Side-chain choices for an antibody Fv against an actinomycete SH3 domain-containing protein

The site on this actinomycete SH3 domain-containing protein posed a mixed chemical problem. Tryptophans, prolines and aliphatic side chains lay among charged residues and exposed loop backbone, so a binder had to cover nonpolar surface without leaving polar groups buried and unpaired. All structures and binding outcomes here were computed, and none was measured in an experiment.

Target sequence: MRALAAKLTLATVSVALLGGPAHAQVGRDAAGVPGRFVADTEIVAAPGGAVVGMGRNGQRVTINCQAADRNWWHLNAPEAAGWVWQPGQVLREYGTPEPRIC

Starting Fv: VH: EVQLVQSGAEVKKPGESLKISCKGSGYTIRDLSVGWVRQMPGKGLEWMGIIDVSLGNTRYSPSFQGQVTISADKSITTAYLQWSSLKASDTAMYYCARFARLGYGTAPDLWGQGTLVTVSS VL: DIVMTQTPLSSPVTLGQPASISCRSSQSFDDPLYLNLISWLQQRPGQPPRLLIYELSKRYSGVPDRFSGSGAGTDFTLKISRVEAEDVGVYYCMQGLKGTITFGGGTKVEIK

The predicted pose of the binder on its target:
């Protein structure tokens, strides 16, 4: 699938950010996990934080990583990069691995 | 050894308030998304809503939005279901369930024992 | 909301014979990804529900292999290959698409 391959080739930055909680993946070799919204979903700046955008049901996304609580996924969506409360709202694509911990 | 333990049965009158609880034990907060399910006498199951116990984020079924309040206290790994003014039609068994990530999806893999609420004049 | 319609409402079954329970959704689960949100629950008399099947067809831990789930599109099936006395109860299908959870109306399996 060309759309899946395009999302998987996104050069992500995984940086050891001093003092940063969640971050983008580093380097050209890092790959996110392709996924999809299955509901209209608020994207927030931090888990439990302010809304920065919306994911729309059916939209494809790149899941960068998940929080240690595994309830919150950091992702890149058309409207914003940010965090979603994933239960019932976003799924990773079939055949893809569990997102790494950020 | 992982359990969800609910508060005991309640007998109430219409107009009274009520808050029932669902306490998790034997697991970490990180996987605790608790859903509430109503079962009216002789009827099927109805999902009421779900809460992230750690952060308090909630999502309600449209049928229950504004009818109940779901809340949590993460310090004791407890979720709550609350009515400000009970009606006779609130008479039902109420279950809590952990909605765990299983494979690609989420499913209620752990259930509380139920709390019977009886509302009668 | 997606409506889940179960048939039959009651399924009296002779011990050792198969049972088949159907669940139909009001919206098609066209994409295989969405099938991961289909589950089946069992509620024995006087007990809370328990998870039997998740991701359409995967048995939850401790569920006997006589239980199997399948389906596509709008049509989903739970089968019990040989009904045992402990299988008496009500079975519910469940879906989690679009951020809400809905259950089928339930199918009572009873020994006849």
């Amino acid at each position: 699938m060309r759309a899946l391959a395009a999302k998987l080739t996104l050069a992500t930055v995984s940086v050891a950010l001093l003092g940063g909680p969640a971050h983008a993946q580093v380097g050209r070799d890092a790959a996110g996990v392709p996924g999809r919204f299955v509901a209209d979903t608020e994207i927030v700046a931090a888990p439990g934080g302010a809304v920065v955008g919306m994911g729309r049901n059916g939209q494809r996304v790149t899941i960068n990583c998940q929080a240690a609580d595994r309830n919150w996924w950091h992702l890149n969506a058309p409207e914003a990069a940010g965090w979603v409360w994933q239960p019932g709202q976003v799924l990773r694509e079939y055949g893809t691995p569990e997102p790494r911990i950020c | 050894e992982v359990q969800l333990v609910q508060s005991g049965a309640e007998v109430k009158k219409p107009g009274e308030s009520l808050k029932i609880s669902c306490k998790g034990s034997g697991y970490t907060i990180r996987d605790l998304s608790v859903g509430w399910v109503r079962q009216m006498p002789g009827k099927g199951l109805e999902w009421m809503g779900i809460i992230d116990v750690s952060l308090g984020n909630t999502r309600y079924s449209p049928s229950f939005q504004g009818q109940v309040t779901i809340s949590a206290d993460k310090s004791i790994t407890t979720a709550y279901l609350q009515w400000s003014s009970l009606k006779a039609s609130d008479t039902a068994m109420y279950y809590c369930a952990r909605f765990a990530r299983l494979g690609y999806g989420t499913a209620p893999d752990l259930w509380g024992q139920g709390t019977l609420v009886t509302v009668s004049s | 909301d997606i409506v889940m319609t179960q048939t039959p409402l009651s399924s009296p079954v002779t011990l050792g014979q198969p049972a088949s329970i159907s669940c139909r959704s009001s919206q098609s689960f066209d994409d295989p990804l969405y099938l991961n949100l289909i589950s089946w629950l069992q509620q024995r008399p006087g007990q809370p529900p328990r998870l039997l099947i998740y991701e359409l067809s995967k048995r939850y831990s401790g569920v006997p292999d006589r239980f199997s789930g399948s389906g596509a599109g709008t049509d989903f099936t739970l089968k019990i290959s040989r009904v045992e006395a402990e299988d008496v109860g009500v079975y519910y299908c469940m879906q989690g698409l679009k951020g809400t959870i809905t259950f089928g109306g339930g199918t009572k399996v009873e020994i006849k």

Binder residues carry H: or L: for the heavy or light chain, and residues without a prefix belong to the target. Numbering runs sequentially along each chain and follows no antibody scheme. Each variant was made from, and compared with, the best design so far, called the template.

In the starting model, CDR-H2 lay against the target's W72 and W85, CDR-H3 reached from R70 across to Y94, and the light chain covered R36, V38 and L91.

Let's talk about R to I at position H:59, in CDR-H2, together with R to N at position H:101, in CDR-H3. The pair hurt predicted binding. H:R59 had hydrogen-bonded to the P87 backbone and rested against Q89, whereas isoleucine touched W85 and Q89 but had no side-chain donor. H:R101 had formed a salt bridge with E98 and hydrogen bonds to Q66 and the R70 backbone, and the shorter asparagine only grazed that region. Either loss could have been responsible.

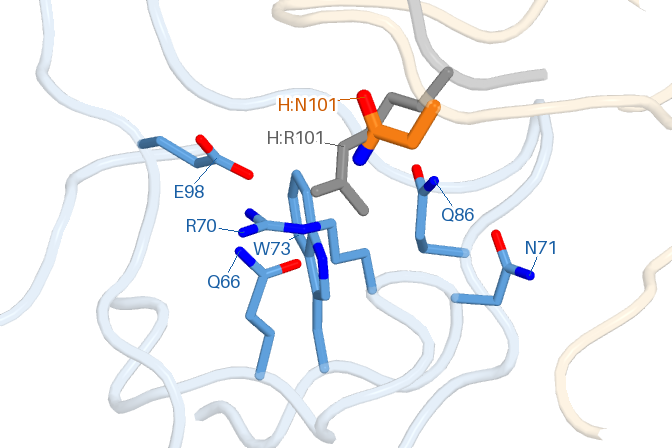
R to N at position H:101, with the old side chain gray, the new one orange, and target residues including Q66, R70, W73 and E98 blue. Here and below, any dashes link polar atoms that lie close in one sampled model; some don't hold up in repeat predictions, and the text doesn't count them.

The variant with only R to N at position H:59 behaved as a compromised binder in the prediction. The P87 and Q89 contacts disappeared and the pose shifted, placing the asparagine against the target's L4. The hydrogen bonds from H:R101 to R70 and from L:K98 to V38 also went, suggesting that the arginine helped hold the Fv in register.

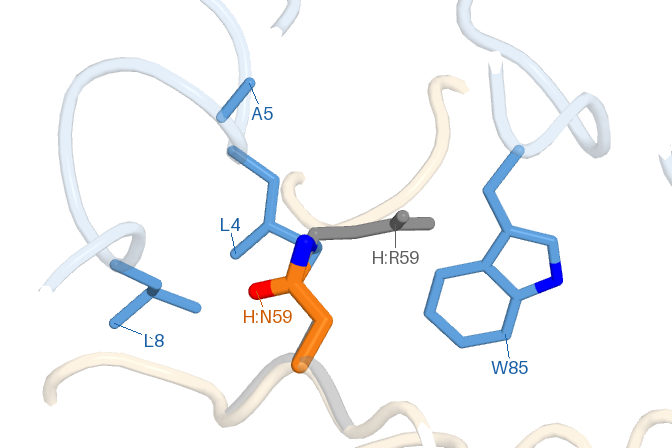
R to N at position H:59, with the old binder laid onto the new pose near target L4, A5, L8 and W85.

The mutant with I to F at position H:51, in CDR-H2, was expected to bind far less avidly than the template. The isoleucine had hardly touched W85, and the mutant could not be placed reliably on the target. Contacts did not explain this, although a bulky ring may have disturbed the packing that supported the loop.

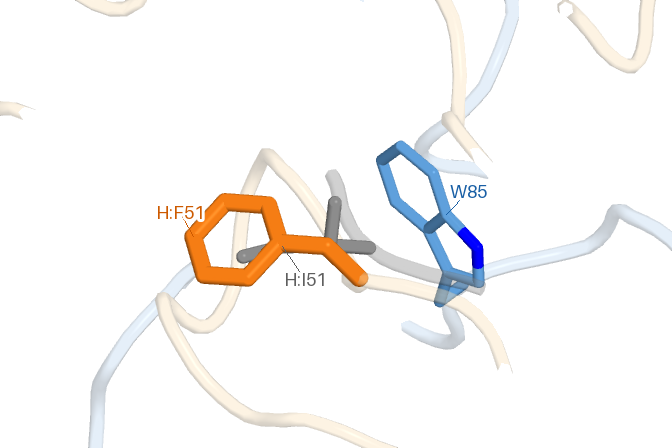
I to F at position H:51, shown with target W85.

Next, take I to D at position H:50, also in CDR-H2. It weakened predicted binding. Isoleucine had packed against W85, while aspartate scarcely reached it, and a carboxylate is costly to strip of water beside an indole face. Elsewhere, H:L55 left P47, H:R59 left Q89, and H:R101 lost its hydrogen bond to the R70 backbone.

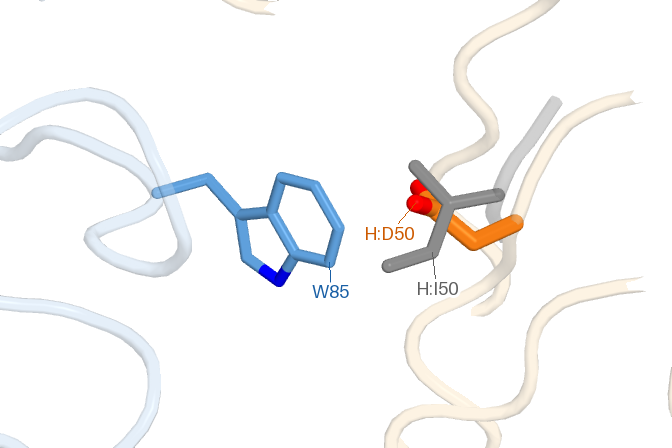
I to D at position H:50, shown with target W85.

The variant with L to I at position L:33, in CDR-L1, behaved in the model much like the template. Both isomers lay against R36, L91 and E93, though only leucine reached Y94. That contact apparently mattered little here, and the template kept its leucine.

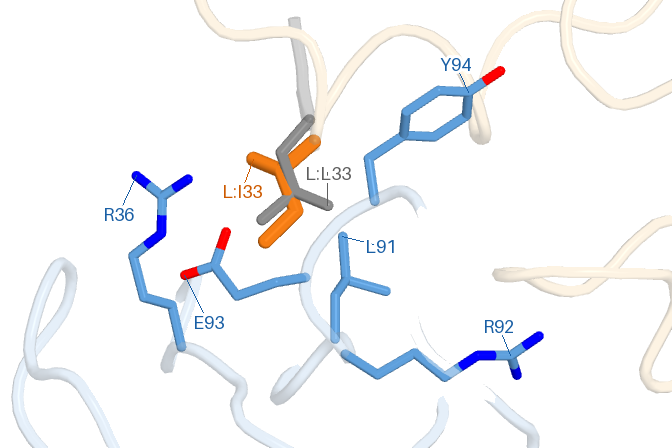
L to I at position L:33, among target R36, L91, E93 and Y94.

The mutant with N to I at position L:36, in the same loop, was predicted to bind more avidly than the template. Asparagine had only brushed Y94, whereas isoleucine settled against both L91 and Y94. A hydrocarbon side chain probably covered this leucine and aromatic ring better than a polar amide could. This variant became the template.

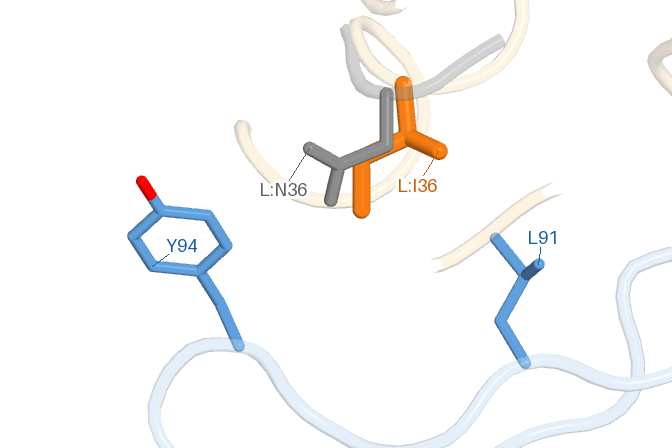
N to I at position L:36, beside target L91 and Y94.

Let's turn to I to Y at position H:50. It hurt predicted binding badly. Tyrosine still lay against W85, as isoleucine had, but H:R59 lost its hydrogen bond to the P87 backbone. Touching the tryptophan was evidently not enough, and the larger ring may have crowded its neighbours.

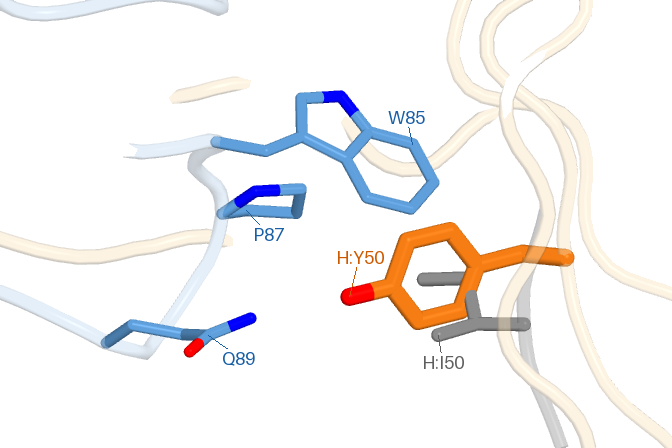
I to Y at position H:50, near target W85, P87 and Q89.

The variant combining I to R at position H:50 with R to T at position H:59 was modelled as a severely compromised binder. The new arginine gave up W85 and merely skimmed P87 and G88, while threonine found no lasting partner. H:N57 came away from W72 and W85, although H:L55 picked up W85. An arginine at this nearby position apparently could not stand in for H:R59, but the cost could not be divided between the substitutions.

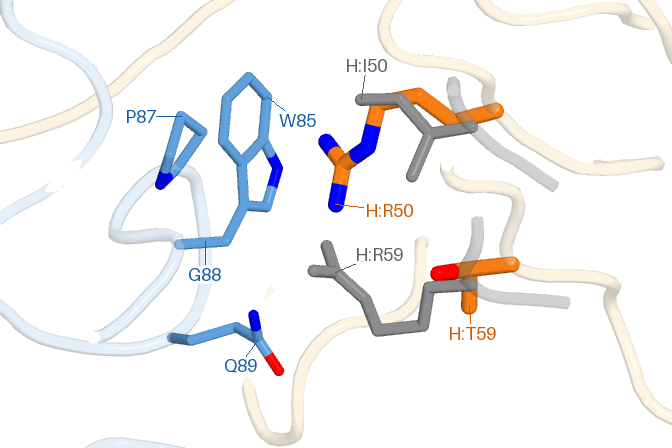
I to R at position H:50 and R to T at position H:59, with target W85, P87, G88 and Q89.

The mutant with L to F at position H:55, in CDR-H2, was expected to bind more tightly than the template. Phenylalanine kept leucine's contacts with P47 and W72 and extended to G48. A flat ring plausibly suited this surface, since proline and glycine both pack well against aromatic faces. Elsewhere, H:S33 gained a hydrogen bond to W85 and L:L97 lost touch with V38. The substitution was carried forward alongside L:I36.

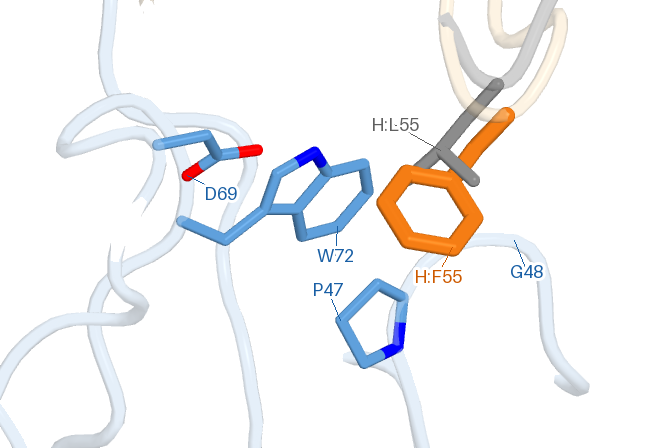
L to F at position H:55, near target P47, G48, D69 and W72.

Consider R to N at position H:59 on this updated template. It reduced predicted binding here too. Asparagine made only glancing contact with W85 and Q89 and did not replace the hydrogen bond to P87. Since no losses appeared elsewhere this time, the result pointed more directly to arginine's reach.

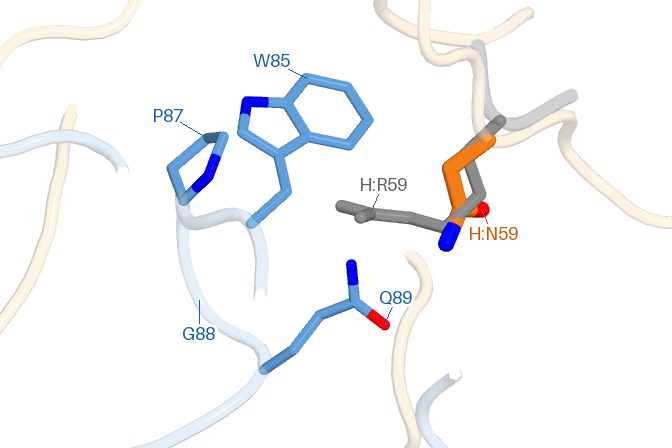
R to N at position H:59, near target W85, P87, G88 and Q89.

The variant with R to N at position H:30, in CDR-H1, was computed to be about equivalent to the template. Arginine had been at the fringe of A68 and D69, and asparagine stayed at the fringe of D69. Despite the nearby acid, there had been no salt bridge to lose. The arginine was retained.

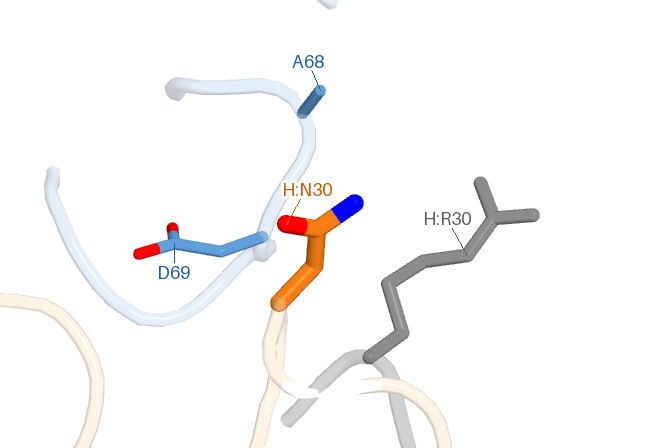
R to N at position H:30, shown with target A68 and D69.

The mutant with D to F at position H:52, in CDR-H2, was predicted to bind far less avidly than the template. Aspartate had sat near the like charge of D69, but it had also hydrogen-bonded to W72 and contacted W85. Phenylalanine lay against W85 and Q89 without that bond, and contacts broke between H:I50 and W85, H:F55 and P47, and H:N57 and W72. A small acceptor that positioned the loop seemed to be worth more than relief from charge repulsion.

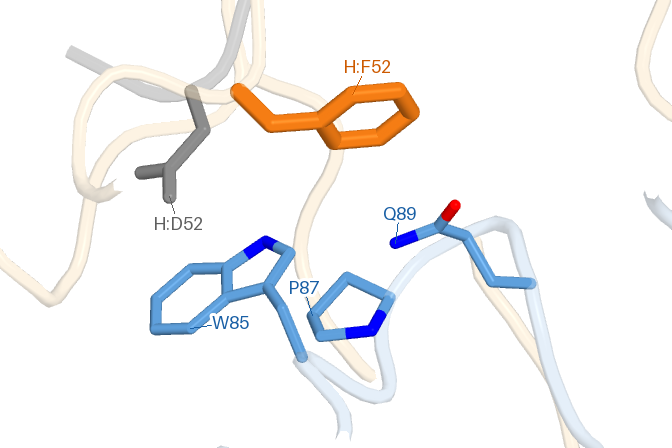
D to F at position H:52, with the old binder laid onto the new pose near target W85, P87 and Q89.

Let's talk about R to L at position H:101 combined with I to L at position L:36. The pair helped predicted binding. In this template, H:R101 had bonded to Q66, E98 and the R70 backbone but had sat close to the positive R92. Leucine packed against R70, W73 and E98 and hydrogen-bonded to R70 through its own backbone. L:L36 reached both L91 and Y94, where isoleucine had by then held only L91, and L:L97 regained V38. Less repulsion and better packing could both have contributed, but neither substitution was tested alone. Both entered the template.

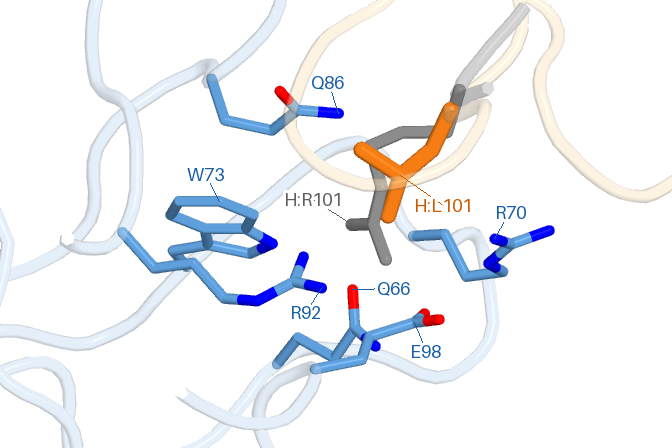
R to L at position H:101, among target Q66, R70, W73, R92 and E98.

The variant with R to Q at position H:59 and G to L at position H:105, in CDR-H3, behaved as a greatly weakened binder in the prediction. Arginine had contacted W85 and Q89 and bonded to the P87 backbone, while glycine had barely met L91. No dependable pose emerged for the variant, so there were no new contacts to interpret and no way to assign the loss.

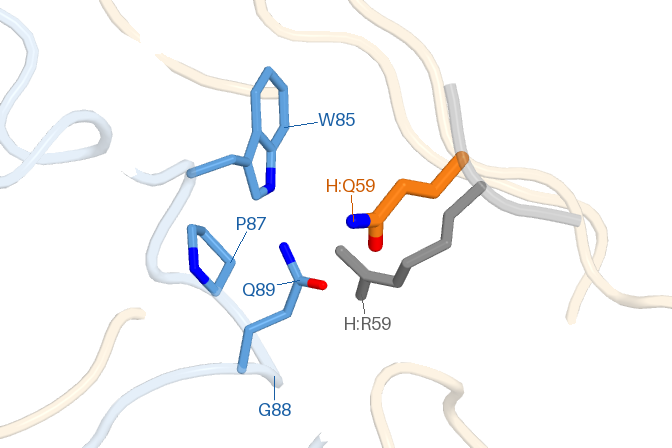
R to Q at position H:59, shown with target W85, P87, G88 and Q89.

The mutant with F to L at position H:55 and Y to R at position H:104, in CDR-H3, was expected to bind less avidly than the template. Returning to leucine gave up G48. Arginine lay along R92, E93 and Y94 as tyrosine had, but the hydrogen bond to the G95 backbone gave way to a backbone pairing with R92, and L:L36 slipped off Y94. Leucine had already ranked below phenylalanine at H:55, so the arginine's own effect remained uncertain.

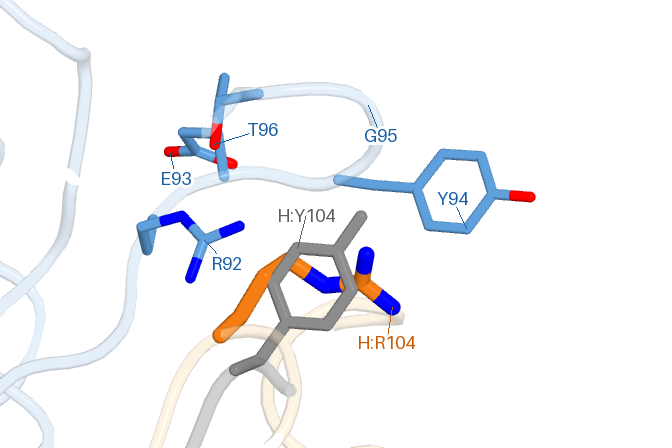
Y to R at position H:104, alongside target R92 through T96.

Now take Y to R at position L:34, in CDR-L1. It hurt modelled binding. Tyrosine had covered V38, whereas arginine hydrogen-bonded to the target's N57, and L:G99 gained a backbone hydrogen bond with G88. These polar gains, which had to compete with water, apparently did not repay the lost packing on the valine.

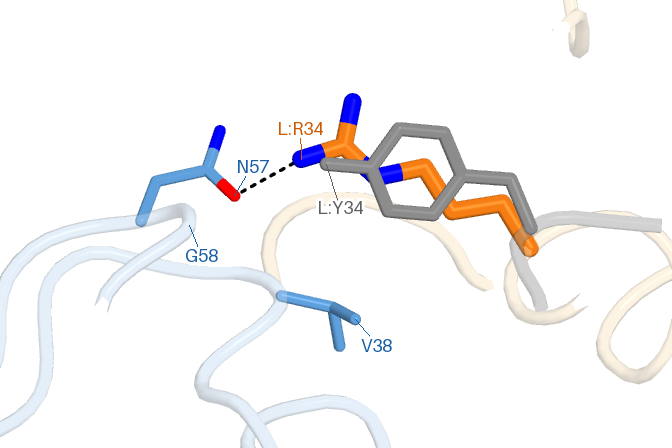
Y to R at position L:34, near target V38, N57 and G58.

The variant with Y to F at position L:34 and G to V at position L:99, in CDR-L3, came out as a poorer predicted binder. Phenylalanine kept V38 and added L91, and valine made a backbone hydrogen bond with G88, which glycine had only approached. However, L:L33 lost R36 and E93, and H:Y104 also lost E93. The local gains may have come at the expense of the neighbouring fit, through either substitution.

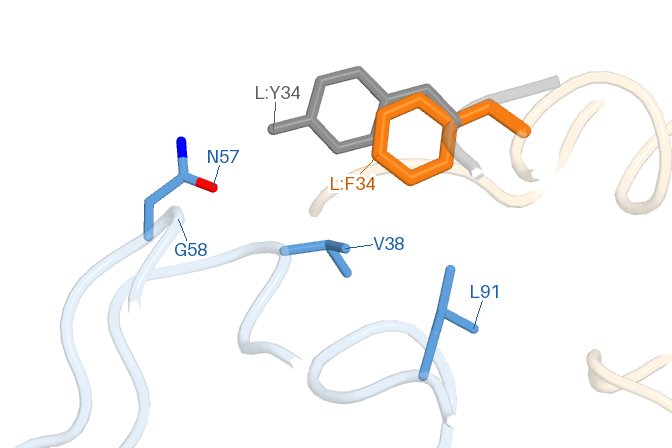
Y to F at position L:34, near target V38, N57, G58 and L91.

The mutant with G to M at position H:105 was expected to bind about as well as the template. Methionine, like glycine, hardly engaged L91. H:T106 gained a hydrogen bond to Q86 while H:Y104 lost E93. The position thus seemed able to hold a flexible side chain without benefiting, though that did not show that branched leucine would fit. The template stayed unchanged.

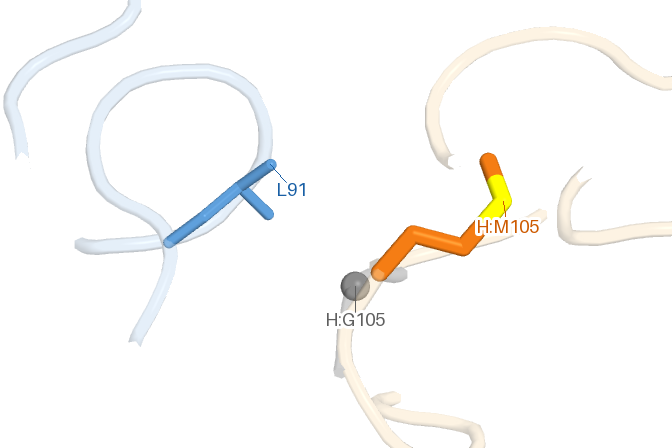
G to M at position H:105, shown with target L91.

The best design overall differed from the start by L to F at position H:55, R to L at position H:101 and N to L at position L:36. It was predicted to bind far better than the starting Fv, and its interface was modelled with confidence.

Final Fv: VH: EVQLVQSGAEVKKPGESLKISCKGSGYTIRDLSVGWVRQMPGKGLEWMGIIDVSFGNTRYSPSFQGQVTISADKSITTAYLQWSSLKASDTAMYYCARFALLGYGTAPDLWGQGTLVTVSS VL: DIVMTQTPLSSPVTLGQPASISCRSSQSFDDPLYLLLISWLQQRPGQPPRLLIYELSKRYSGVPDRFSGSGAGTDFTLKISRVEAEDVGVYYCMQGLKGTITFGGGTKVEIK

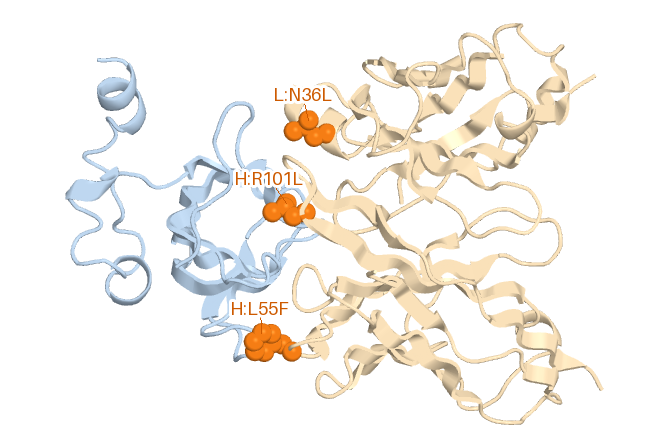
The whole final complex, with the target pale blue, the binder pale orange, and side chains that differ from the start as orange spheres.

For this target, the predictions favored well-fitted nonpolar side chains around a few polar anchors. In CDR-H2, that meant isoleucine at H:50 against W85, an aromatic ring at H:55 over P47, G48 and W72, a small acceptor at H:52 for W72, and arginine at H:59 reaching the P87 backbone. In CDR-H3, the favored design had tyrosine at H:104 along R92 to G95 and leucine at H:101 against R70 and W73, although both positions were varied only in pairs. In CDR-L1, it had an aliphatic residue at L:36 for L91 and Y94, tyrosine at L:34 over V38, and leucine at L:33, where isoleucine did about as well.

The predictions disfavored aromatic bulk at H:50, H:51 or H:52, charge at H:50 or L:34, and every variant that shortened H:59. The substitutions tried alone at the peripheral H:30 and H:105 made little difference, and a new hydrogen bond was no assurance of better predicted binding when existing packing was lost with it.